Researcher: This site on Arabidopsis thaliana chloroplastic peptide methionine sulfoxide reductase B1 mixes aromatic and sulfur-containing side chains with charges and exposed loop backbone. How does a nanobody cover the greasy parts while satisfying the polar ones?

The target is: EAEKNEFASLSENEWKKRLTPEQYYITRQKGTERAFTGEYWNSKTPGVYNCVCCDTPLFDSSTKFDSGTGWPSYYQPIGNNVKTKLDLSIIFMPRQEVVCAVCNAHLGHVFDDGPRPTGKRYCLNSAALKLNALEKTRD

The starting nanobody is: EVQLVESGGGLVQPGRSLTLSCAASGFTFRRFIMGWYRQAPGKQRELVAAILRSITGYADSVKGRFTISRDNAKNSIYLQMNSLRPEDTALYYCAAFDPGGEVAYWGQGTQVTVSS

Here is the predicted structure of the unmutated complex.
């Protein structure tokens, strides 16, 4: 709940201190990184993508796919750790914004043109994510 | 390399029609919101029409006269412009939107001049 959530009460100035200017712009001001420039659009590294703001696990790499768009794309989030909201940034065409369920960080948008099993394409900003790569083990 | 290449502009008389085309390459075309902007001399660039799959939107100034369409097999969008008026005179740009609603890629533009 919001009152028990340590991130719900953080001010914008507190977020600016925690985040780089790019991370703040993307997650707190609903920015979008330029296609094909982010860290993760073509990454195939196994692991879990966490919210860069609050470290909540958001997407497992096993759901990542190459959408051909230049942004990292996933067909399913982890549990209920993201939320969607109506977005009217293009005044003529509503879309579904994707936010972190814990800290409301803007992550990107979701579309209905994704692969099975979900049919969803969660099209996100690399700057909103932090990959926790799977550790390799020795024999 | 992303490319958007417009064609179909020209000089036409008021009341006539024109069709603009835009051919796209370098990205997965069917997944992008695509649109047409125009810029008249001395004015700001304005959104004319946008399309995602079959869902379309239009500026009020062109509703009922212009129709945007797309052909995913040809990686192309079109703008059918009917009942053209002198105020439609502008440089028309094809655009591909990022998910946030800003333009990720612009074409070079094609000139439409409506004059008697």
């Amino acid at each position: 709940e919001a009152e028990k959530n340590e991130f719900a009460s953080l001010s914008e100035n507190e977020w600016k201190k925690r985040l780089t200017p790019e991370q703040y712009y993307i997650t707190r001001q609903k920015g979008t990184e330029r296609a094909f420039t982010g860290e993760y659009w073509n990454s195939k590294t196994p692991g879990v993508y966490n919210c860069v703001c609050c470290d909540t696990p958001l997407f497992d790499s096993s759901t990542k796919f190459d959408s051909g768009t230049g942004w990292p794309s996933y067909y399913q989030p982890i549990g209920n750790n993201v939320k969607t909201k109506l977005d009217l940034s293009i005044i003529f065409m509503p879309r579904q914004e994707v936010v972190c369920a814990v800290c409301n960080a803007h992550l990107g948008h979701v579309f209905d043109d994704g692969p099975r099993p979900t049919g969803k394409r969660y099209c996100l900003n690399s700057a909103a994510l932090k990959l926790n790569a799977l550790e390799k083990t020795r024999d | 390399e992303v490319q958007l290449v417009e064609s179909g502009g020209g000089l036409v008389q008021p009341g006539r029609s024109l069709t603009l085309s835009c051919a796209a390459s370098g990205f997965t075309f069917r997944r992008f919101i695509m649109g047409w902007y125009r810029q008249a001399p001395g004015k700001q660039r304005e959104l004319v029409a946008a399309i995602l799959r079959s869902i379309t939107g239009y500026a009020d100034s062109v509703k009922g006269r212009f129709t945007i369409s797309r052909d995913n097999a040809k990686n192309s969008i079109y703008l059918q412009m009917n009942s053209l008026r002198p105020e439609d005179t502008a440089l028309y740009y094809c655009a591909a939107f990022d998910p946030g609603g800003e333009v990720a890629y612009w074409g070079q533009g094609t000139q439409v001049t409506v004059s008697s």

Modeller: Every structure and outcome here is computed, not measured. Each candidate is built on and compared with the incumbent, the best design so far. Numbering runs sequentially along each chain, without an antibody scheme.

Researcher: What about R31N/I55L in the binder?

Modeller: Arg31 in CDR1 contacts target Ser67, Thr69 and Arg121, and Ile55 in CDR2 meets target Met93. The pair is predicted to be probably deleterious, so the start stays. Asn31 keeps the hydrogen bonds but loses packing against Arg121, and Leu55 only grazes Met93. Either loss could matter.

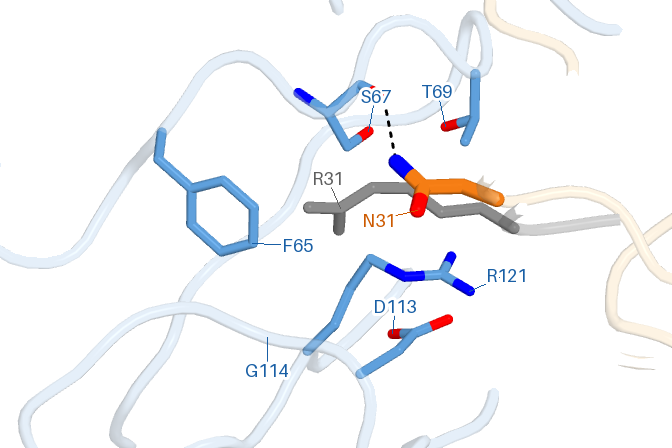
R31N near target Ser67, Thr69 and Arg121, with the old side chain gray, the new orange and target residues blue. Only one of the repeated predictions is pictured each time, with dashes for its possible hydrogen bonds; the text follows the consensus of the predictions, so the two can differ.

Researcher: And R30K/R31T?

Modeller: Arg30 brushes target Asp113, while Arg31 hydrogen-bonds to the backbone of target Ser67. This candidate is predicted to impair binding and is dropped. Lys30 remains peripheral, and Thr31 loses that bond, perhaps for lack of reach.

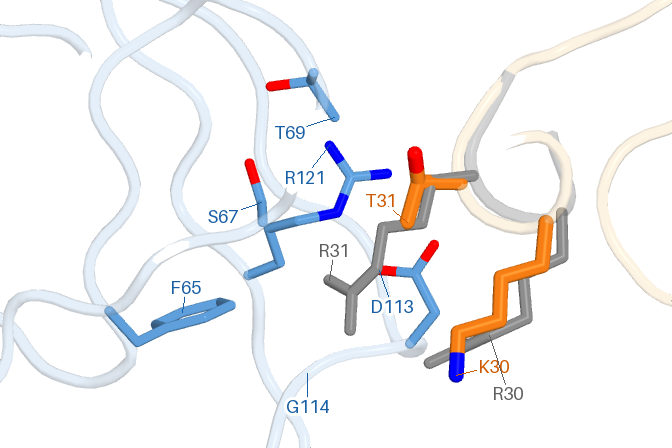
R30K/R31T with target Ser67, Asp113 and Arg121.

Researcher: What does I33P/P99M do?

Modeller: Ile33 in CDR1 touches target Met93 and Arg95. Pro99 in CDR3 sits among target Trp71, His109, Phe111 and Cys123. The combination is predicted to be deleterious and is discarded. Met99 reaches further, to target Leu124 and Asn125, but Pro33 loses Arg95 and may strain the binder's backbone.

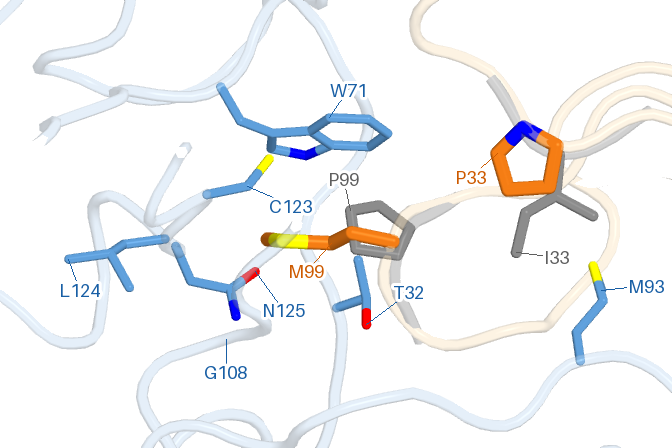
I33P/P99M with target Trp71, Met93 and Cys123.

Researcher: And I33E/P99M?

Modeller: Again the mutations replace Ile33 beside target Arg95 and Pro99 beside target Trp71. They are predicted to improve binding, giving a new incumbent. Glu33 forms a salt bridge with Arg95, and Met99 fills the pocket. Only position 33 differs from the previous candidate, so glutamate is favored over proline, plausibly through charge pairing.

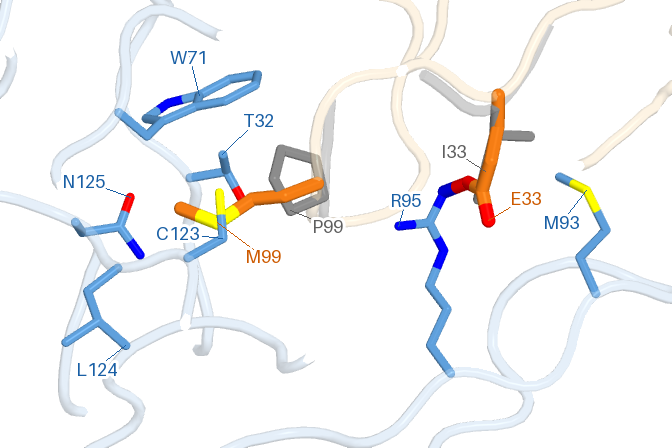
I33E/P99M with target Trp71, Arg95 and Cys123.

Researcher: How does D98N fare?

Modeller: Asp98 lies against target Thr32 and Trp71, its backbone bonded to target Arg95. The mutation is predicted to impair binding, so aspartate stays. Asn98 keeps the packing but lacks that bond. Losing negative charge near the arginine may be what counts.

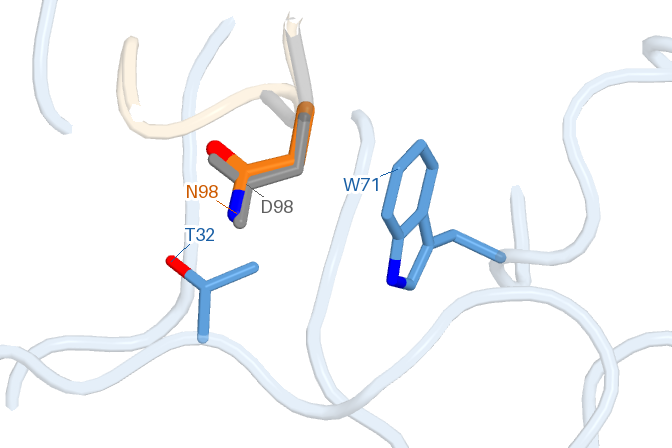
D98N with target Thr32 and Trp71.

Researcher: What about F32Y?

Modeller: Phe32 in CDR1 rests on target Thr69 and Trp71. Tyrosine is predicted to be beneficial and is carried forward. It preserves both contacts and adds a hydrogen bond to the Thr69 backbone, which likely explains the gain.

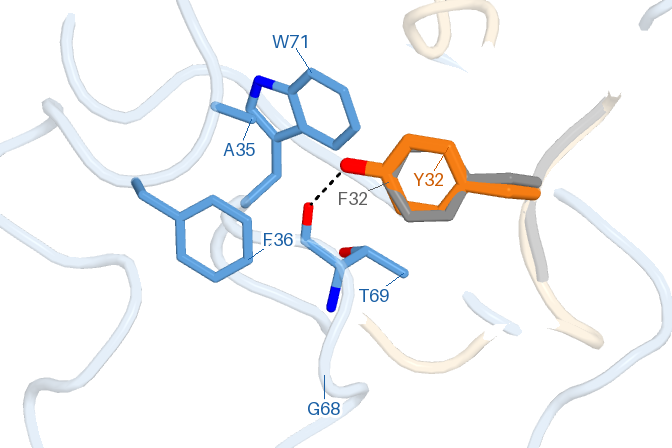
F32Y with target Thr69 and Trp71.

Researcher: And I55R?

Modeller: Ile55 contacts target Met93. The swap is predicted to be neutral, leaving the incumbent in place. Arg55 only skims target Met93 and Pro94, suggesting that isoleucine's packing is dispensable.

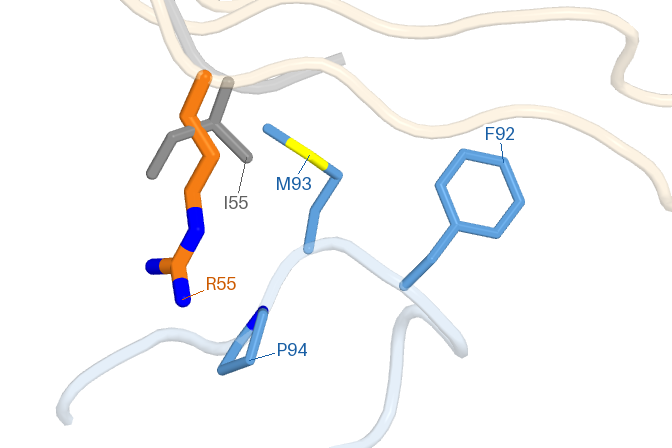
I55R with target Met93 and Pro94.

Researcher: What happens with Y32S?

Modeller: Tyr32 bonds to target Thr69 and leans on target Trp71. Serine is predicted to impair binding severely and is rejected. It makes no lasting target contact, so a hydroxyl apparently needs the ring to position it and supply packing.

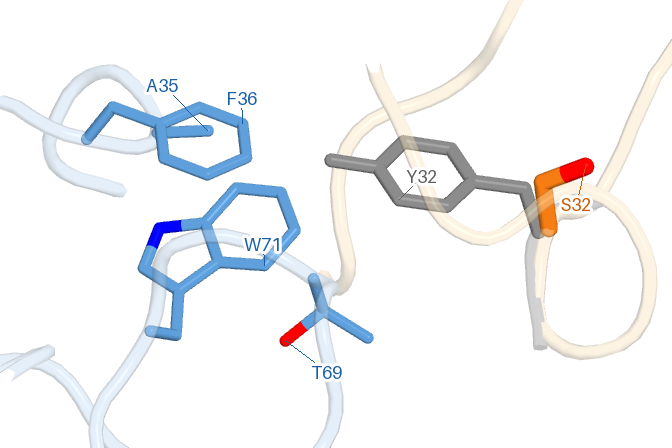
Y32S with target Thr69 and Trp71.

Researcher: How about M99Q?

Modeller: Met99 occupies the target pocket lined by Trp71, Phe111 and Cys123. Glutamine is predicted to be slightly deleterious, so methionine remains. Gln99 adds hydrogen bonds to target His109, Cys123 and Leu124 but packs less extensively. Those bonds may not repay the cost of burying an amide.

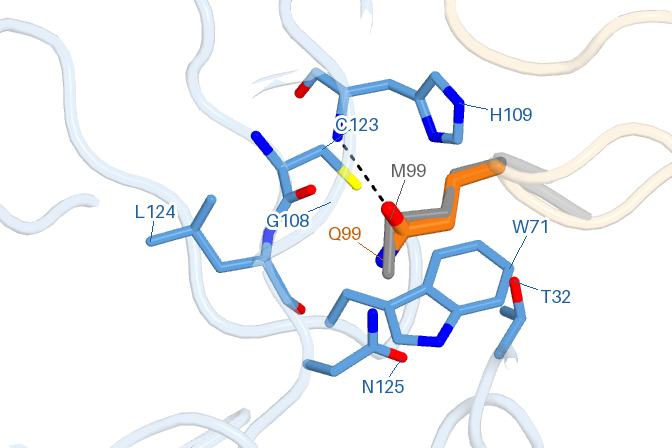
M99Q with target Trp71, His109, Cys123 and Leu124.

Researcher: And L52I/Y105V?

Modeller: Leu52 in CDR2 meets target Met93, and Tyr105 in CDR3 brushes target Ala35 and Phe36. Together the mutations are predicted to impair binding, and neither is kept. Ile52 retains Met93, Val105 has no stable contact, and binder Glu33 loses its salt bridge. That indirect loss may contribute, though neither mutation can be singled out.

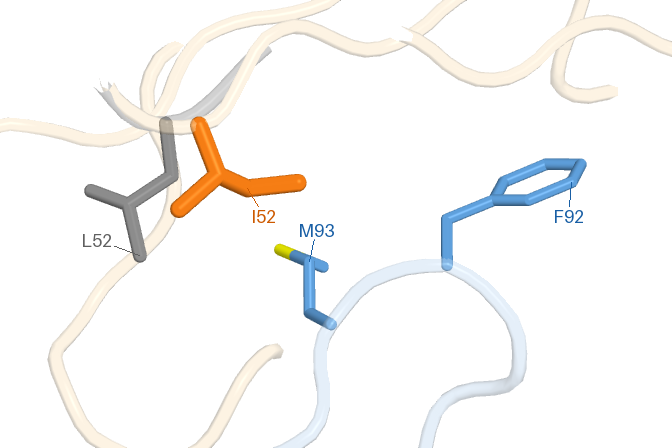
L52I with target Phe92 and Met93.

Researcher: What does G101Y do?

Modeller: Gly101 in CDR3 hardly reaches target Ile90 and Arg95. The prediction is deleterious, so glycine stays. Tyr101 gains packing and hydrogen bonds with target Asp87 and His109, but binder Glu33 parts from target Met93, and framework Leu47 from target Phe92. The bulky ring may unsettle the surrounding fit.

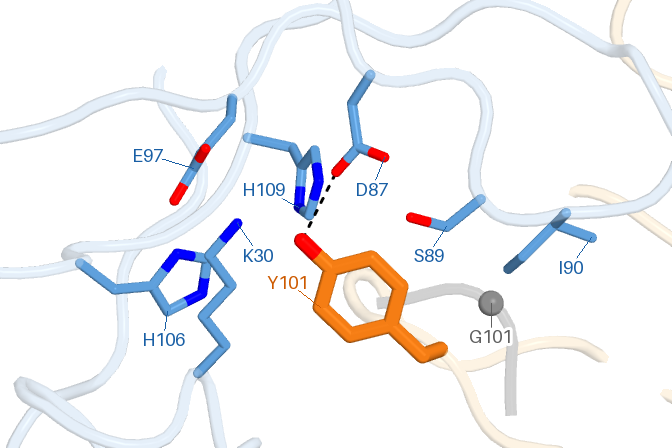
G101Y with target Asp87, Ile90 and His109.

Researcher: What about R31Y/R53N/I55R?

Modeller: In the incumbent, Arg31 pairs with target Asp113 but lies near the like-charged target Arg121. Arg53 bonds to the backbone of target Asp112, and Ile55 touches target Met93. The trio is predicted to improve binding slightly and is adopted. Tyr31 adds contact with target Phe65, Asn53 hydrogen-bonds to Asp113, and Arg55 to the backbone of target Pro94. Relief of repulsion may help, but the contributions cannot be separated.

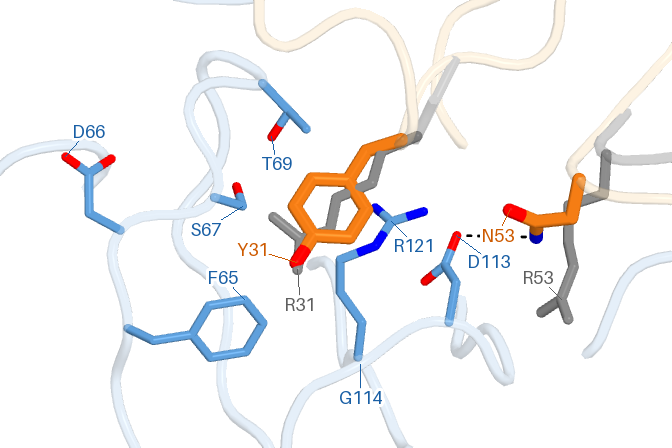
R31Y/R53N with target Phe65, Asp113 and Arg121.

Researcher: And T56A/F97L?

Modeller: Thr56 in CDR2 grazes target Met93, as Phe97 in CDR3 does target Arg95. This candidate is predicted to be slightly beneficial and becomes the incumbent. Both new residues remain marginal. Elsewhere, binder Leu47 gains target Ile90 and binder Ala50 gains Met93 while other contacts lapse, leaving no clear explanation.

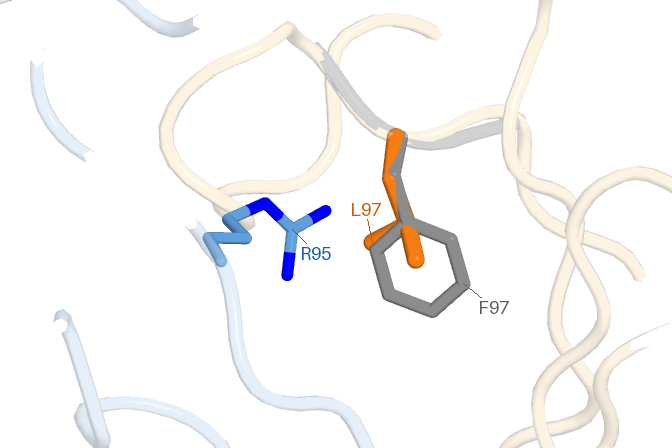
F97L with target Arg95.

Researcher: How does R55S/A59V fare?

Modeller: Arg55 bonds to the backbone of target Pro94, and Ala59 in CDR2 scarcely meets target Phe92. The predicted effect is neutral, and the incumbent stands. Ser55 loses the bond while Val59 settles against Phe92, possibly an even trade.

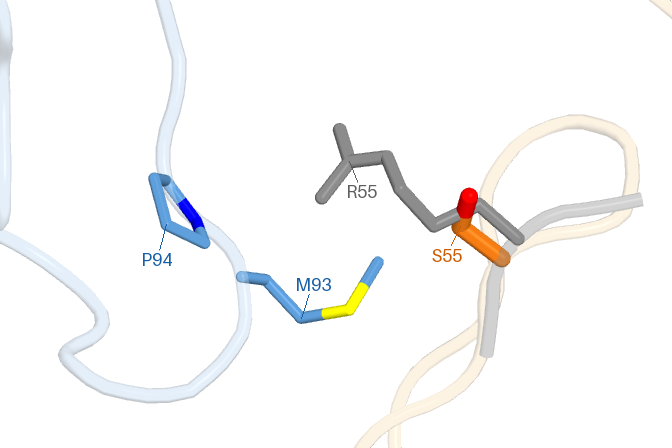
R55S with target Met93 and Pro94.

Researcher: Which design comes out best overall?

Modeller: The one carrying R31Y/F32Y/I33E/R53N/I55R/T56A/F97L/P99M. It is predicted to bind far better than the start, with a confidently modelled interface.

Its sequence is: EVQLVESGGGLVQPGRSLTLSCAASGFTFRYYEMGWYRQAPGKQRELVAAILNSRAGYADSVKGRFTISRDNAKNSIYLQMNSLRPEDTALYYCAALDMGGEVAYWGQGTQVTVSS

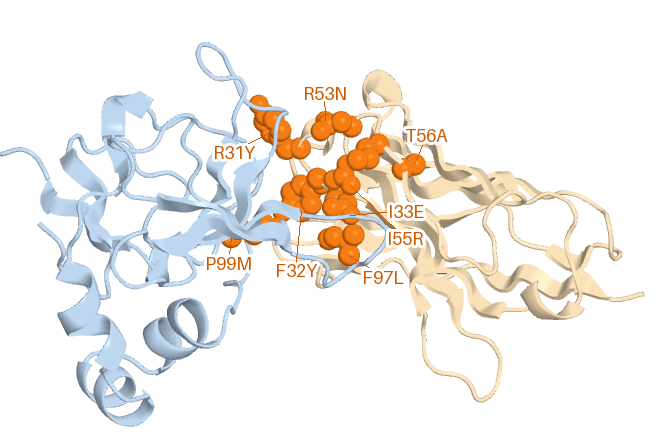
The final complex, with the target pale blue, the binder pale orange and side chains that differ from the start as orange spheres.

Researcher: So what does this target want from a binder?

Modeller: The predictions favor an interface carried by CDR1 and CDR3. Binder position 32 suits tyrosine, with its ring against target Trp71 and its hydroxyl bonded to loop backbone. Position 99 suits a flexible, nonpolar methionine in the pocket. Acids are favored at 33, opposite target Arg95, and at 98. More tentatively, an aromatic at 31 works together with hydrogen-bonding side chains at 53 and 55, although 55 tolerates variety.

The predictions argue against removing the ring at 32, neutralizing 98, adding bulk at 101 and, mildly, burying an amide at 99. Shorter side chains at 31 and proline at 33 also look unfavorable, though they appear only alongside other mutations. Extra hydrogen bonds seem most useful when the existing packing survives.